# Reading a nanobody interface on the bacterial RNase P protein, one mutation at a time

The target is the protein component of bacterial ribonuclease P, which helps the enzyme's RNA subunit trim precursor tRNAs. The binder is a nanobody. Nothing here has been measured at the bench: every structure and every effect described below is a computed prediction.

Target sequence: MLPKVHRLTNSEDFRRTVRSGQRSVTPTLVLHSAFDGGDDPARFGVTVSKSVGGSVVRHRVARQIRHGILDRLTDVPSGSRWVIRALPAAGAQASGDRASPGTDVQDGIELALRGTGR

Starting nanobody: QVQLVESGGGLVQAGGSLRLSCTASGRNFEPFVMAWFRQAPGKEREFLATVFWDTGRTYYMDSVKGRFTISRDKGKNTVYLQMDSLKPEDTAVYYCTALDEYDPEPDYWGQGTQVTVSS

This is the structural model for those sequences.
């Protein structure tokens, strides 16, 4: 679980991030990001649809994404909002050594940060 | 409300080819991605390939890479799966699905089309 301070739970903020945010695409995830500025902690929403797999598989995918977020958290700017959506391939890749949701979230964060010139 | 209809399945000898189609009906069909899955008797549904609707970018499982090709025709609201060098282990019901960009649920699924590869 992500710390509560880093959870994006407001549904309007979620929708605004998806609608208006920068899109960064990887083989297993899409990331939407918005960089509002300020001192508030970065906030993350994670969604994993039923297309990814059964309950056990979806939980594994979500855990890998959250772990990848935590590994990069010190690099993520304050005042940012993120929505991370697992793609259909994520379930199949959750147990392999190839591109995985955990690796992809880190790559996706890096791509998004390069897009801001930071 | 969107309906997905798969077609193009059938019986084919090993080494042969089939082209599956999946056509969307309904208003405002604008998916983010479409994907092909299959399910053999007694097995879990298996992901095969994804295509991004806007860009046409693709991703494949290793088991089908080089043999299967996913593509889409935005003008016909259709995704295709070209299956070459078919093997008996490719025998399954093949399903397409579409993911909406904004709503993490629901997924849209077709009814499936049977592919049978005889030795």
């Amino acid at each position: 679980m992500l710390p509560k301070v880093h959870r994006l739970t407001n549904s309007e903020d979620f929708r605004r991030t998806v609608r208006s945010g920068q899109r960064s695409v990887t083989p297993t995830l899409v990331l939407h990001s918005a960089f509002d500025g300020g001192d508030d902690p970065a906030r993350f929403g994670v969604t994993v649809s039923k297309s990814v797999g059964g309950s056990v598989v979806r939980h594994r995918v979500a855990r890998q994404i959250r772990h990848g977020i935590l590994d990069r958290l010190t690099d993520v700017p304050s005042g940012s909002r993120w929505v991370i959506r697992a793609l259909p391939a994520a379930g199949a890749q959750a147990s392999g050594d190839r591109a995985s949701p955990g690796t992809d979230v880190q790559d996706g964060i890096e791509l998004a940060l390069r897009g801001t010139g930071r | 409300q969107v309906q997905l209809v798969e077609s193009g399945g059938g019986l084919v000898q090993a080494g042969g080819s089939l082209r599956l189609s999946c056509t969307a009906s309904g208003r405002n069909f604008e998916p983010f991605v479409m994907a092909w899955f299959r399910q053999a008797p007694g097995k879990e549904r298996e992901f095969l390939a994804t295509v991004f609707w806007d860009t046409g970018r693709t991703y494949y499982m290793d088991s089908v890479k080089g043999r299967f090709t996913i593509s889409r025709d935005k003008g016909k609201n259709t995704v295709y799966l070209q299956m070459d060098s078919l093997k008996p282990e490719d025998t399954a019901v093949y399903y397409c699905t579409a993911l909406d960009e904004y709503d993490p649920e629901p997924d849209y699924w077709g009814q499936g089309t049977q592919v049978t590869v005889s030795s």

Numbering simply counts along each chain as shown, so it differs from the usual antibody schemes.

In the starting model, the nanobody covers a surface with two characters. One is greasy: target Val25, Pro27, Leu87, Pro88 and Ala89 meet binder Phe32, Val33, Phe52, Tyr59 and Leu99, helped by framework Phe37 and Phe47. The other is positively charged: target Arg23, Arg85 and Arg98 face the binder's acidic residues. Binder Glu101 forms a salt bridge with Arg23, and Asp62 forms one with Arg98. In CDR3, the backbones of Asp100, Glu101 and Asp103 hydrogen-bond to Arg85.

Each step below changes the best design so far, the incumbent.

## The CDR3 loop and its neighbours

The first step is p.Glu101Arg/p.Asp107Trp, both in CDR3. Glu101 pairs with target Arg23 and also reaches Arg85 through its backbone. The side chain of Asp107 hydrogen-bonds to the backbone of target Ser51. The double mutant is predicted to be deleterious, so the starting design remains the incumbent. The model finds no reliable placement for either new residue. Tryptophan lacks the acidic group that Asp107 used, which may contribute, but the two mutations can't be separated.

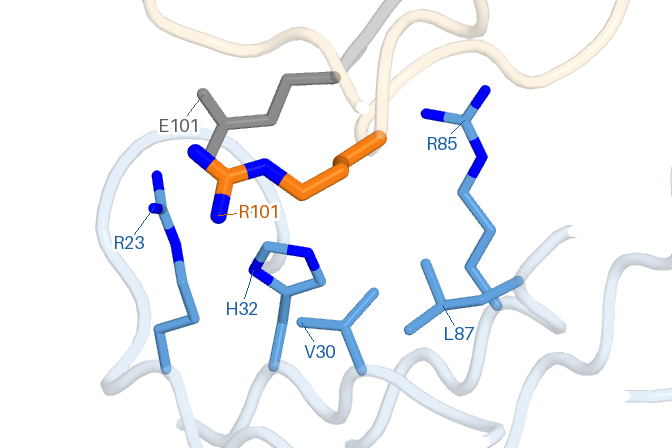
Close-up of p.Glu101Arg laid onto the earlier design's pose, with the old side chain in gray, the new one in orange and target residues including Arg23 and Arg85 in blue. Here and below, any dashes link polar atoms that lie close in one sampled model; the discussion ignores those that don't recur across predictions.

Next comes p.Tyr59Gln/p.Leu99Ser. Tyr59, in CDR2, rests against target Pro27 and Ala89; Leu99, in CDR3, sits against Arg85 and Pro88. The pair comes out behind in the prediction, and the incumbent stays. Again the new contacts can't be read with confidence. Both mutations put a polar side chain where a larger, more hydrophobic one met a largely greasy surface, a plausible reason for the loss.

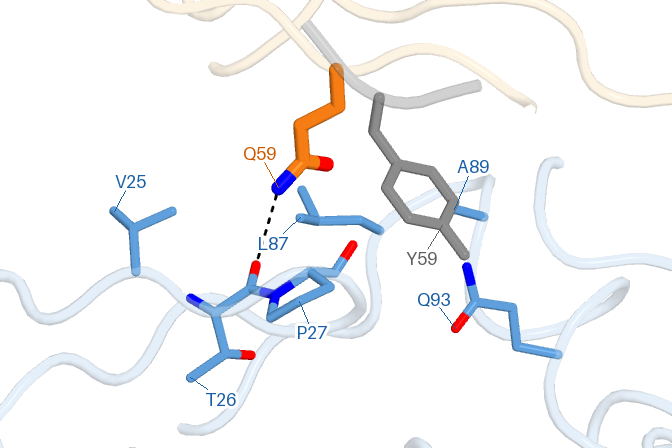
Close-up of p.Tyr59Gln, with target Pro27, Leu87 and Ala89 among the residues drawn.

The third step returns to the loop with p.Glu101Pro/p.Tyr102Arg. It gives up the Glu101 salt bridge and replaces Tyr102, which lies against target Val18. The double mutant is predicted to bind far more tightly and becomes the new incumbent. Pro101 now touches Val30 and Arg85, while Arg102 contacts Val18 and Arg19, despite sharing Arg19's positive charge. Phe32 loses its contacts, but two existing aspartates gain partners: Asp103 with Arg19, and Asp107 with Arg85. Those new salt bridges may explain the gain, though neither mutation can be credited alone.

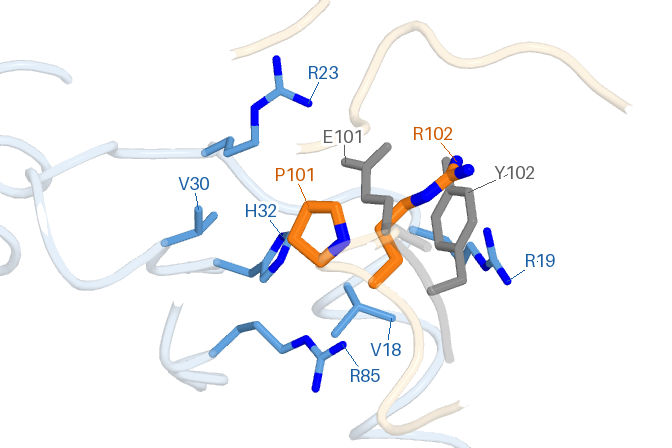
Close-up of p.Glu101Pro and p.Tyr102Arg, with target Val18, Arg19, Arg23 and Arg85 among the residues drawn.

Now p.Arg57Tyr/p.Pro101Tyr is tried. Arg57, in CDR2, only grazes target Val25, whereas Pro101 has its contacts with Val30 and Arg85. This is predicted to be strongly deleterious, and the incumbent holds. Neither tyrosine gets a dependable position in the model, so the contacts offer no explanation.

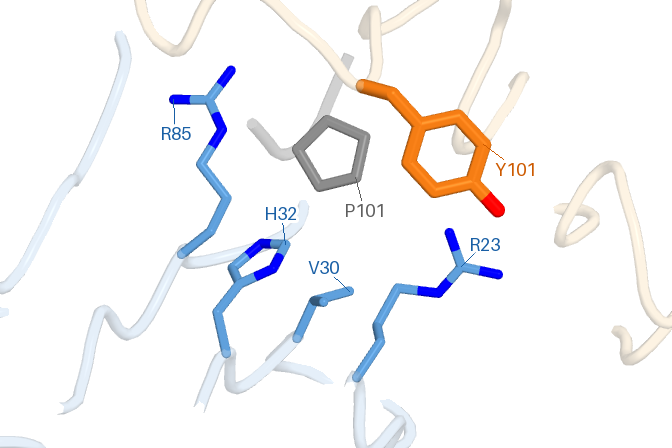
Close-up of p.Pro101Tyr laid onto the earlier design's pose, with target Arg23, Val30, His32 and Arg85 drawn.

## Greasy contacts and the arginines beside them

The next step adds hydrophobic bulk at three sites: p.Ala35Leu/p.Arg57Trp/p.Pro101Leu. Ala35, in CDR1, makes only marginal contact with target Pro88; Arg57 and Pro101 are as before. The triple mutant is predicted to bind more weakly and is not carried forward. Leu35 does settle against Pro88 and Trp57 against Val25, but Leu101 keeps Arg85 and loses Val30. Elsewhere, Phe32 regains Arg23 and Val30, while the salt bridge between Asp103 and Arg19 disappears. Perhaps the extra greasy contact doesn't repay that lost charge pairing.

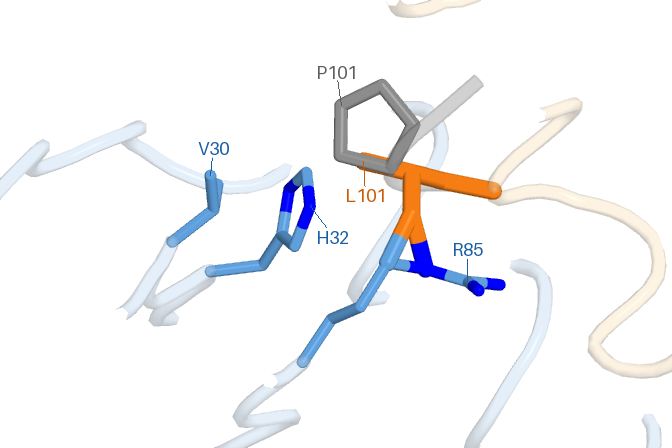
Close-up of p.Pro101Leu, with target Val30, His32 and Arg85 drawn.

Then p.Phe52Trp/p.Arg102Leu swaps one aromatic for a larger one in CDR2 and removes a positive charge from CDR3. Phe52 lies against target Val25 and Leu87; Arg102 touches Val18 and Arg19. The result falls far behind in the prediction, leaving the incumbent in place. Trp52 keeps both old contacts and adds Pro27, and Leu102 still touches Arg19. However, the salt bridges from Asp103 to Arg19 and from Asp107 to Arg85 are both gone, a likely part of the cost.

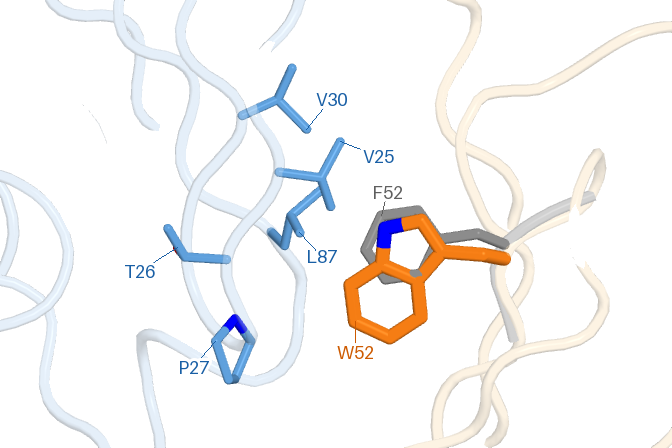
Close-up of p.Phe52Trp, with target Val25, Pro27, Val30 and Leu87 among the residues drawn.

With p.Pro101Glu/p.Pro104Ile, glutamate returns to position 101. Pro101 contacts target Val30 and Arg85, while Pro104 has only slight contact with Thr47, Ser49 and Arg85. The pair is predicted to be deleterious, and the incumbent stays. Yet Glu101 recovers its salt bridge with Arg23 and its backbone hydrogen bond to Arg85, Ile104 reaches Phe14, and Phe32 regains its neighbours. Against this, Asp107 loses its salt bridge with Arg85. The contacts cut both ways and don't settle the matter.

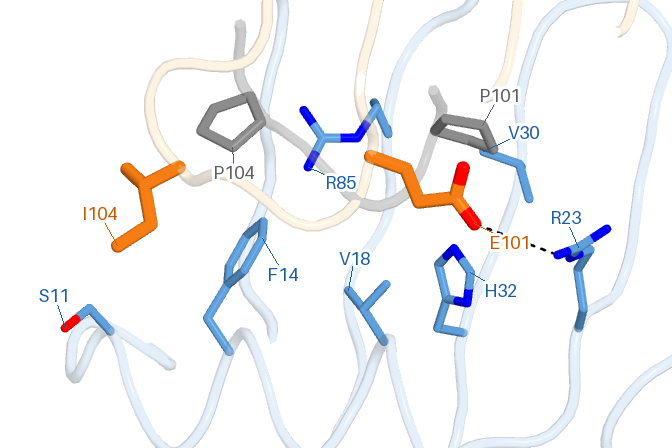
Close-up of p.Pro101Glu and p.Pro104Ile, with target Phe14, Arg23, Val30 and Arg85 among the residues drawn.

## Around target Arg23

The next step changes three loops at once: p.Phe32Glu/p.Tyr59Ile/p.Pro101Arg. In the incumbent, Phe32 has no lasting contact, Tyr59 covers target Pro27 and Ala89, and Pro101 touches Val30 and Arg85. The triple mutant comes out far ahead in the prediction and becomes the new incumbent. The whole pose shifts. Glu32 forms a salt bridge with Arg23 and touches Val30, while Ile59 keeps both of tyrosine's contacts. Arg101 lies against Arg23, a like charge, while its backbone bonds to Arg85. The opposite charge at position 32 is a reasonable source of benefit, but the three mutations arrive together and the shift blurs their roles.

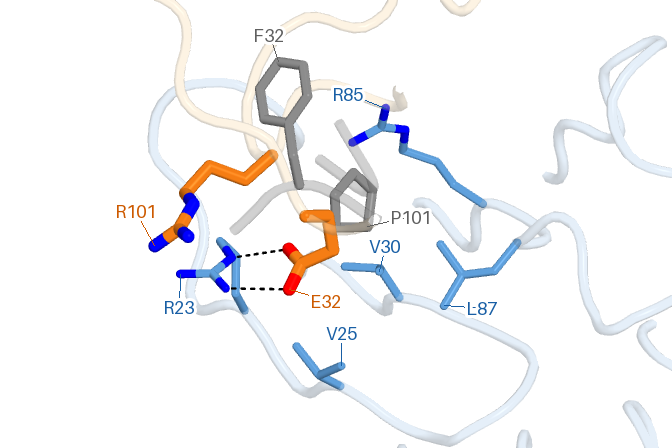
Close-up of p.Phe32Glu and p.Pro101Arg, with the old binder laid onto the new pose and target Arg23, Val30, Arg85 and Leu87 among the residues drawn.

From this new pose, the next step is p.Ala35Gly/p.Asp100Asn/p.Arg102Glu. Ala35 touches target Pro88, and Asp100 bonds to Arg85 through its backbone. The side chain of Arg102 now hydrogen-bonds to the backbone of Val18, Arg19 and Gly21. The triple mutant is predicted to bind more weakly, so the incumbent stands. Asn100 keeps its backbone bond, but Gly35 has no steady contact and Glu102 little more than a brush with Val18 and Arg19. Losing Arg102's hydrogen bonds is a plausible cost, though not an isolated one.

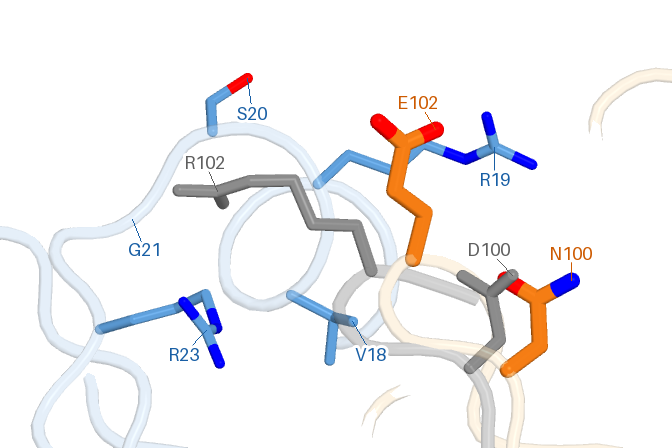
Close-up of p.Asp100Asn and p.Arg102Glu, with target Val18, Arg19, Gly21 and Arg23 among the residues drawn.

Another double mutant, p.Arg101Glu/p.Arg102Tyr, reverses both charges' worth of arginine in the loop. Arg101 sits beside like-charged Arg23, and Arg102 has the hydrogen bonds just described. The prediction is strongly deleterious, and the incumbent is kept. Glu101 gains a salt bridge with Arg23 and retains its backbone bond to Arg85, but Tyr102 makes only faint contact. As before, the loss of Arg102's hydrogen bonds may outweigh a seemingly better charge match next door.

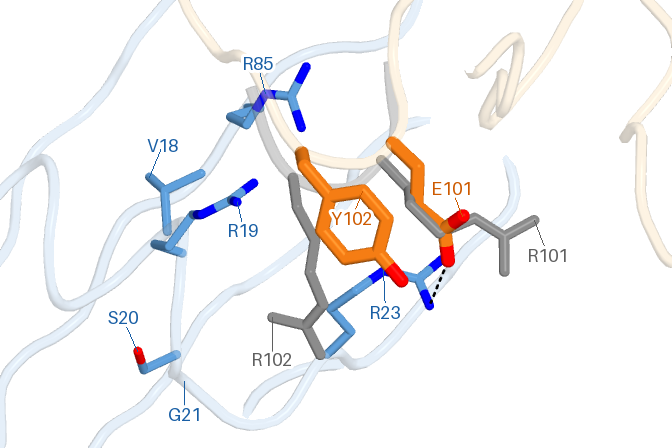
Close-up of p.Arg101Glu and p.Arg102Tyr, with target Val18, Arg19, Arg23 and Arg85 among the residues drawn.

## The Leu87 and Pro88 surface

Attention moves to CDR1 and the end of CDR3 with p.Val33Leu/p.Pro106Thr. Val33 covers target Leu87 and Pro88; Pro106 has no steady contact. This pair is predicted to be beneficial and becomes the new incumbent. Leu33 holds the same two neighbours, while Thr106 gains a backbone hydrogen bond to Arg85. Pro104 also bonds to Arg85 through its backbone, although Arg101 loses its own such bond. Leucine's slightly larger greasy side chain suits this surface, but the new bonds around Arg85 may matter as much.

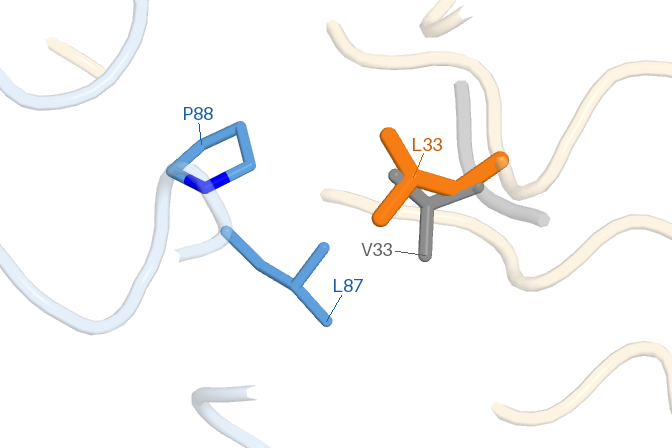
Close-up of p.Val33Leu, with target Leu87 and Pro88 drawn.

Three contact residues change in p.Leu33Phe/p.Phe52Pro/p.Pro104Asn. Leu33 covers Leu87 and Pro88, Phe52 meets Val25, Pro27 and Leu87, and Pro104 touches Phe14, Val18 and Arg85. The combination is predicted to bind far more weakly, and the incumbent remains. No new contact can be trusted in the model. Shrinking the side chain at 52 and placing a polar one at 104 probably costs hydrophobic contact, but the step can't apportion blame.

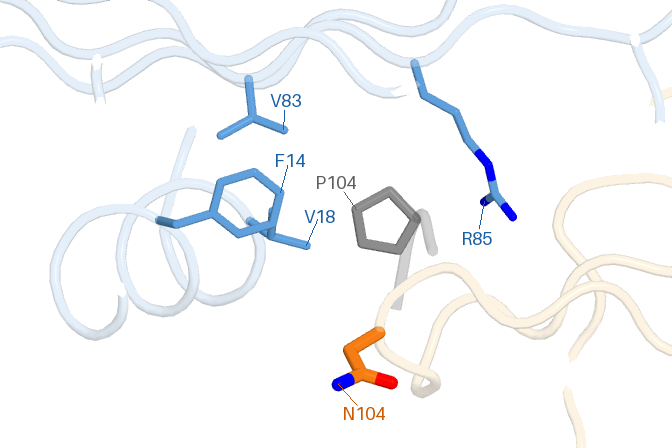
Close-up of p.Pro104Asn laid onto the earlier design's pose, with target Phe14, Val18, Val83 and Arg85 drawn.

A larger aromatic is tested in p.Leu33Trp/p.Arg101Asp. Leu33 has the contacts above, and Arg101 is now noted only for its closeness to like-charged Arg23. The double mutant lands far behind in the prediction and is dropped. Trp33 still meets Leu87 and Pro88, but the pose moves: binder Glu32 leaves Arg23 for Arg85 and target His32, and Ile59 loses Pro27. Asp101 finds only weak contact. Tryptophan's bulk may force the shift, though the change of charge at 101 could also contribute.

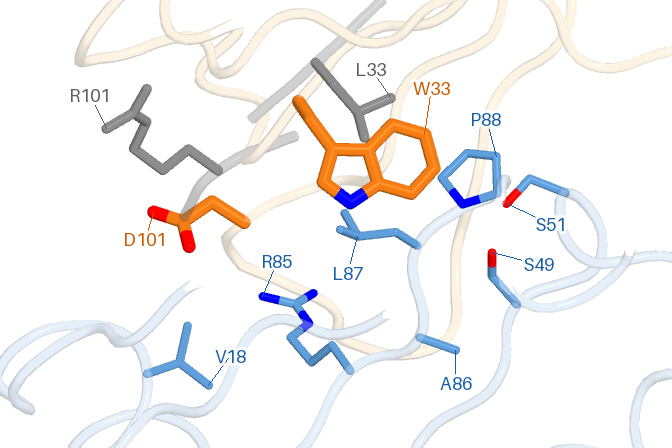
Close-up of p.Leu33Trp and p.Arg101Asp, with target Val18, Arg85, Leu87 and Pro88 among the residues drawn.

## Around target Arg85

In p.Asp100Trp/p.Thr106Glu, both original residues bond to target Arg85 through their backbones. The change is predicted to be deleterious, and the incumbent stays. Trp100 and Glu106 each preserve that backbone bond, so the listed contacts don't account for the drop.

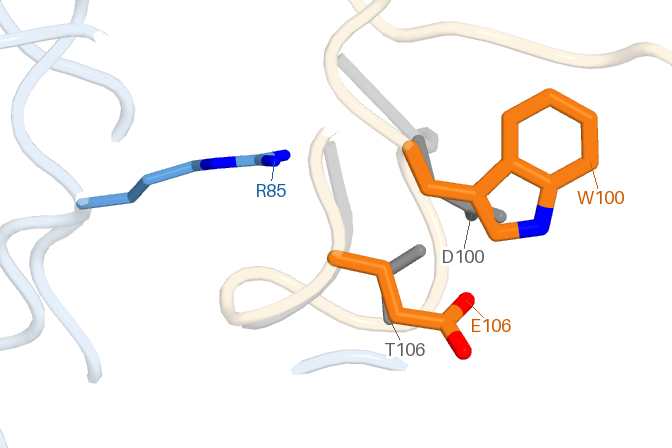
Close-up of p.Asp100Trp and p.Thr106Glu, with target Arg85 drawn.

The next step, p.Asn28Asp/p.Pro104Val, pairs a CDR1 residue that has no steady contact with Pro104, which touches Phe14, Val18 and Arg85 and bonds to Arg85 through its backbone. It is predicted to be neutral, and the incumbent is retained. Asp28 remains without a partner, and Val104 reproduces every proline contact, consistent with one compact hydrophobic residue standing in for another.

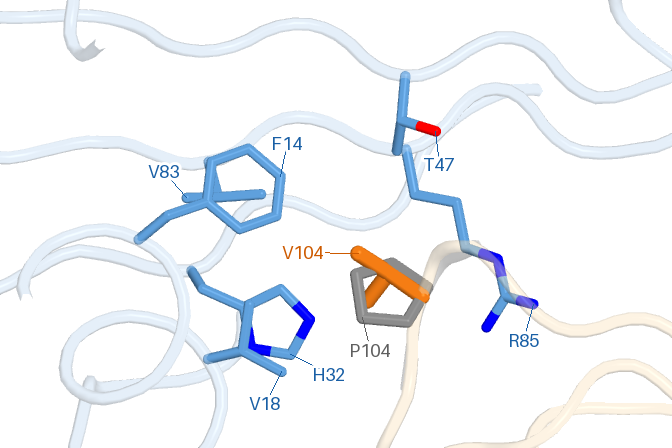
Close-up of p.Pro104Val, with target Phe14, Val18, His32 and Arg85 among the residues drawn.

Larger aromatics enter at three positions in p.Ala35Tyr/p.Arg101Trp/p.Asp107Tyr. Ala35 is only lightly in contact with Pro88, and Arg101 sits near Arg23. Asp107 hydrogen-bonds to Ser49 and Ser51 and forms a salt bridge with Arg85. The triple mutant is predicted to be strongly deleterious, and the incumbent survives. The model can't place the new side chains reliably. Tyrosine cannot replace the negative charge of Asp107, a probable part of the problem.

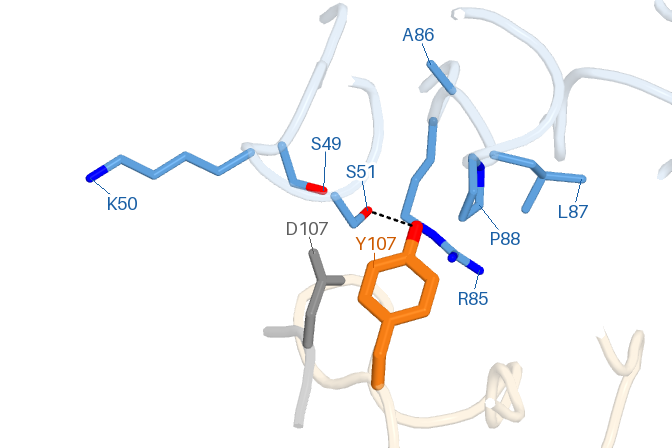
Close-up of p.Asp107Tyr, with target Ser49, Ser51, Arg85 and Pro88 among the residues drawn.

Finally, p.Arg101Lys/p.Pro104Phe keeps the positive charge at 101 and enlarges the hydrophobic residue at 104. Arg101 sits near Arg23; Pro104 has its contacts with Phe14, Val18 and Arg85. The pair comes out behind in the prediction and is not adopted. Lys101 rests against Arg23, and Phe104 adds target His32 but loses the backbone bond to Arg85. Thr106 loses its backbone bond there too, and Asp107 its salt bridge. The weakened hold on Arg85 may explain the result better than the added aromatic contact would suggest.

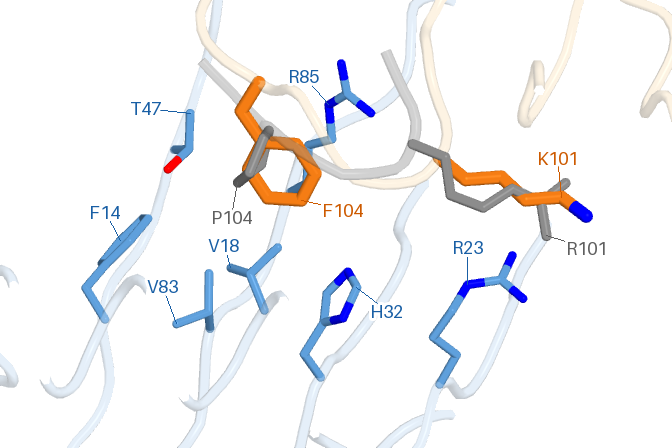
Close-up of p.Arg101Lys and p.Pro104Phe, with target Phe14, Val18, Arg23 and Arg85 among the residues drawn.

## The whole interface

The last incumbent is therefore the overall best, and it is predicted to bind far more tightly than the starting design. It carries p.Phe32Glu/p.Val33Leu/p.Tyr59Ile/p.Glu101Arg/p.Tyr102Arg/p.Pro106Thr.

Final nanobody: QVQLVESGGGLVQAGGSLRLSCTASGRNFEPELMAWFRQAPGKEREFLATVFWDTGRTIYMDSVKGRFTISRDKGKNTVYLQMDSLKPEDTAVYYCTALDRRDPETDYWGQGTQVTVSS

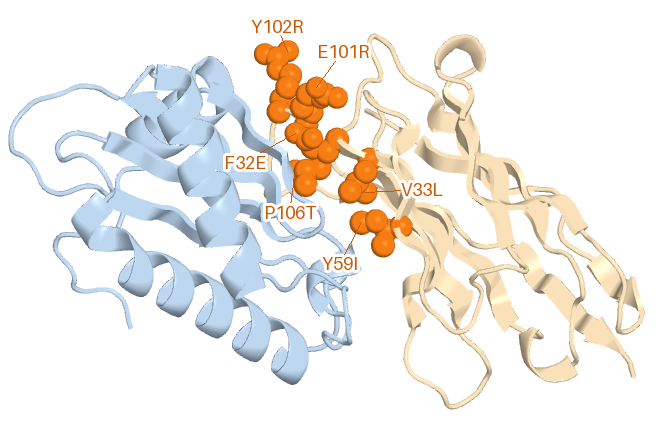
The whole final complex, with the target in pale blue, the binder in pale orange and the side chains that differ from the start as orange spheres.

## What this target wants from a binder

The predictions favor a binder that joins a greasy core to well-placed negative charge. Toward target Val25, Pro27 and Leu87 to Ala89, they favor Leu33, Phe52, Ile59 and Leu99. Steps that put phenylalanine or tryptophan at 33, tryptophan or proline at 52, or a polar residue at 59 or 99 all fall behind, though always alongside other changes. Position 35 seems best left as alanine: glycine, leucine and tyrosine each appear only in losing combinations.

Around the target's arginines, acidic side chains have clear work to do. In the final model, Glu32 and Asp54 pair with Arg23, Asp62 with Arg98, and Asp107 with Arg85. Both attempts to put a large aromatic at 107 are predicted to be deleterious. The backbones of Asp100, Pro104 and Thr106 also hold Arg85, so a change in this stretch can matter even when the side chain seems idle. At 104, a compact hydrophobic residue is favored: proline and valine look interchangeable, while steps with isoleucine, asparagine or phenylalanine lose.

Positions 101 and 102 call for more caution. Arginine at 102 is favored over leucine, glutamate and tyrosine in the combinations tried, although it has no steady contact in the final model. Arginine at 101 belongs to the best design despite lying near Arg23, yet it appears in a losing step from the starting design. Restoring glutamate there recovers a salt bridge without improving the prediction. The safest lesson is to avoid judging a charge by its nearest neighbour alone, and to judge each mutation in the pose and sequence that surround it.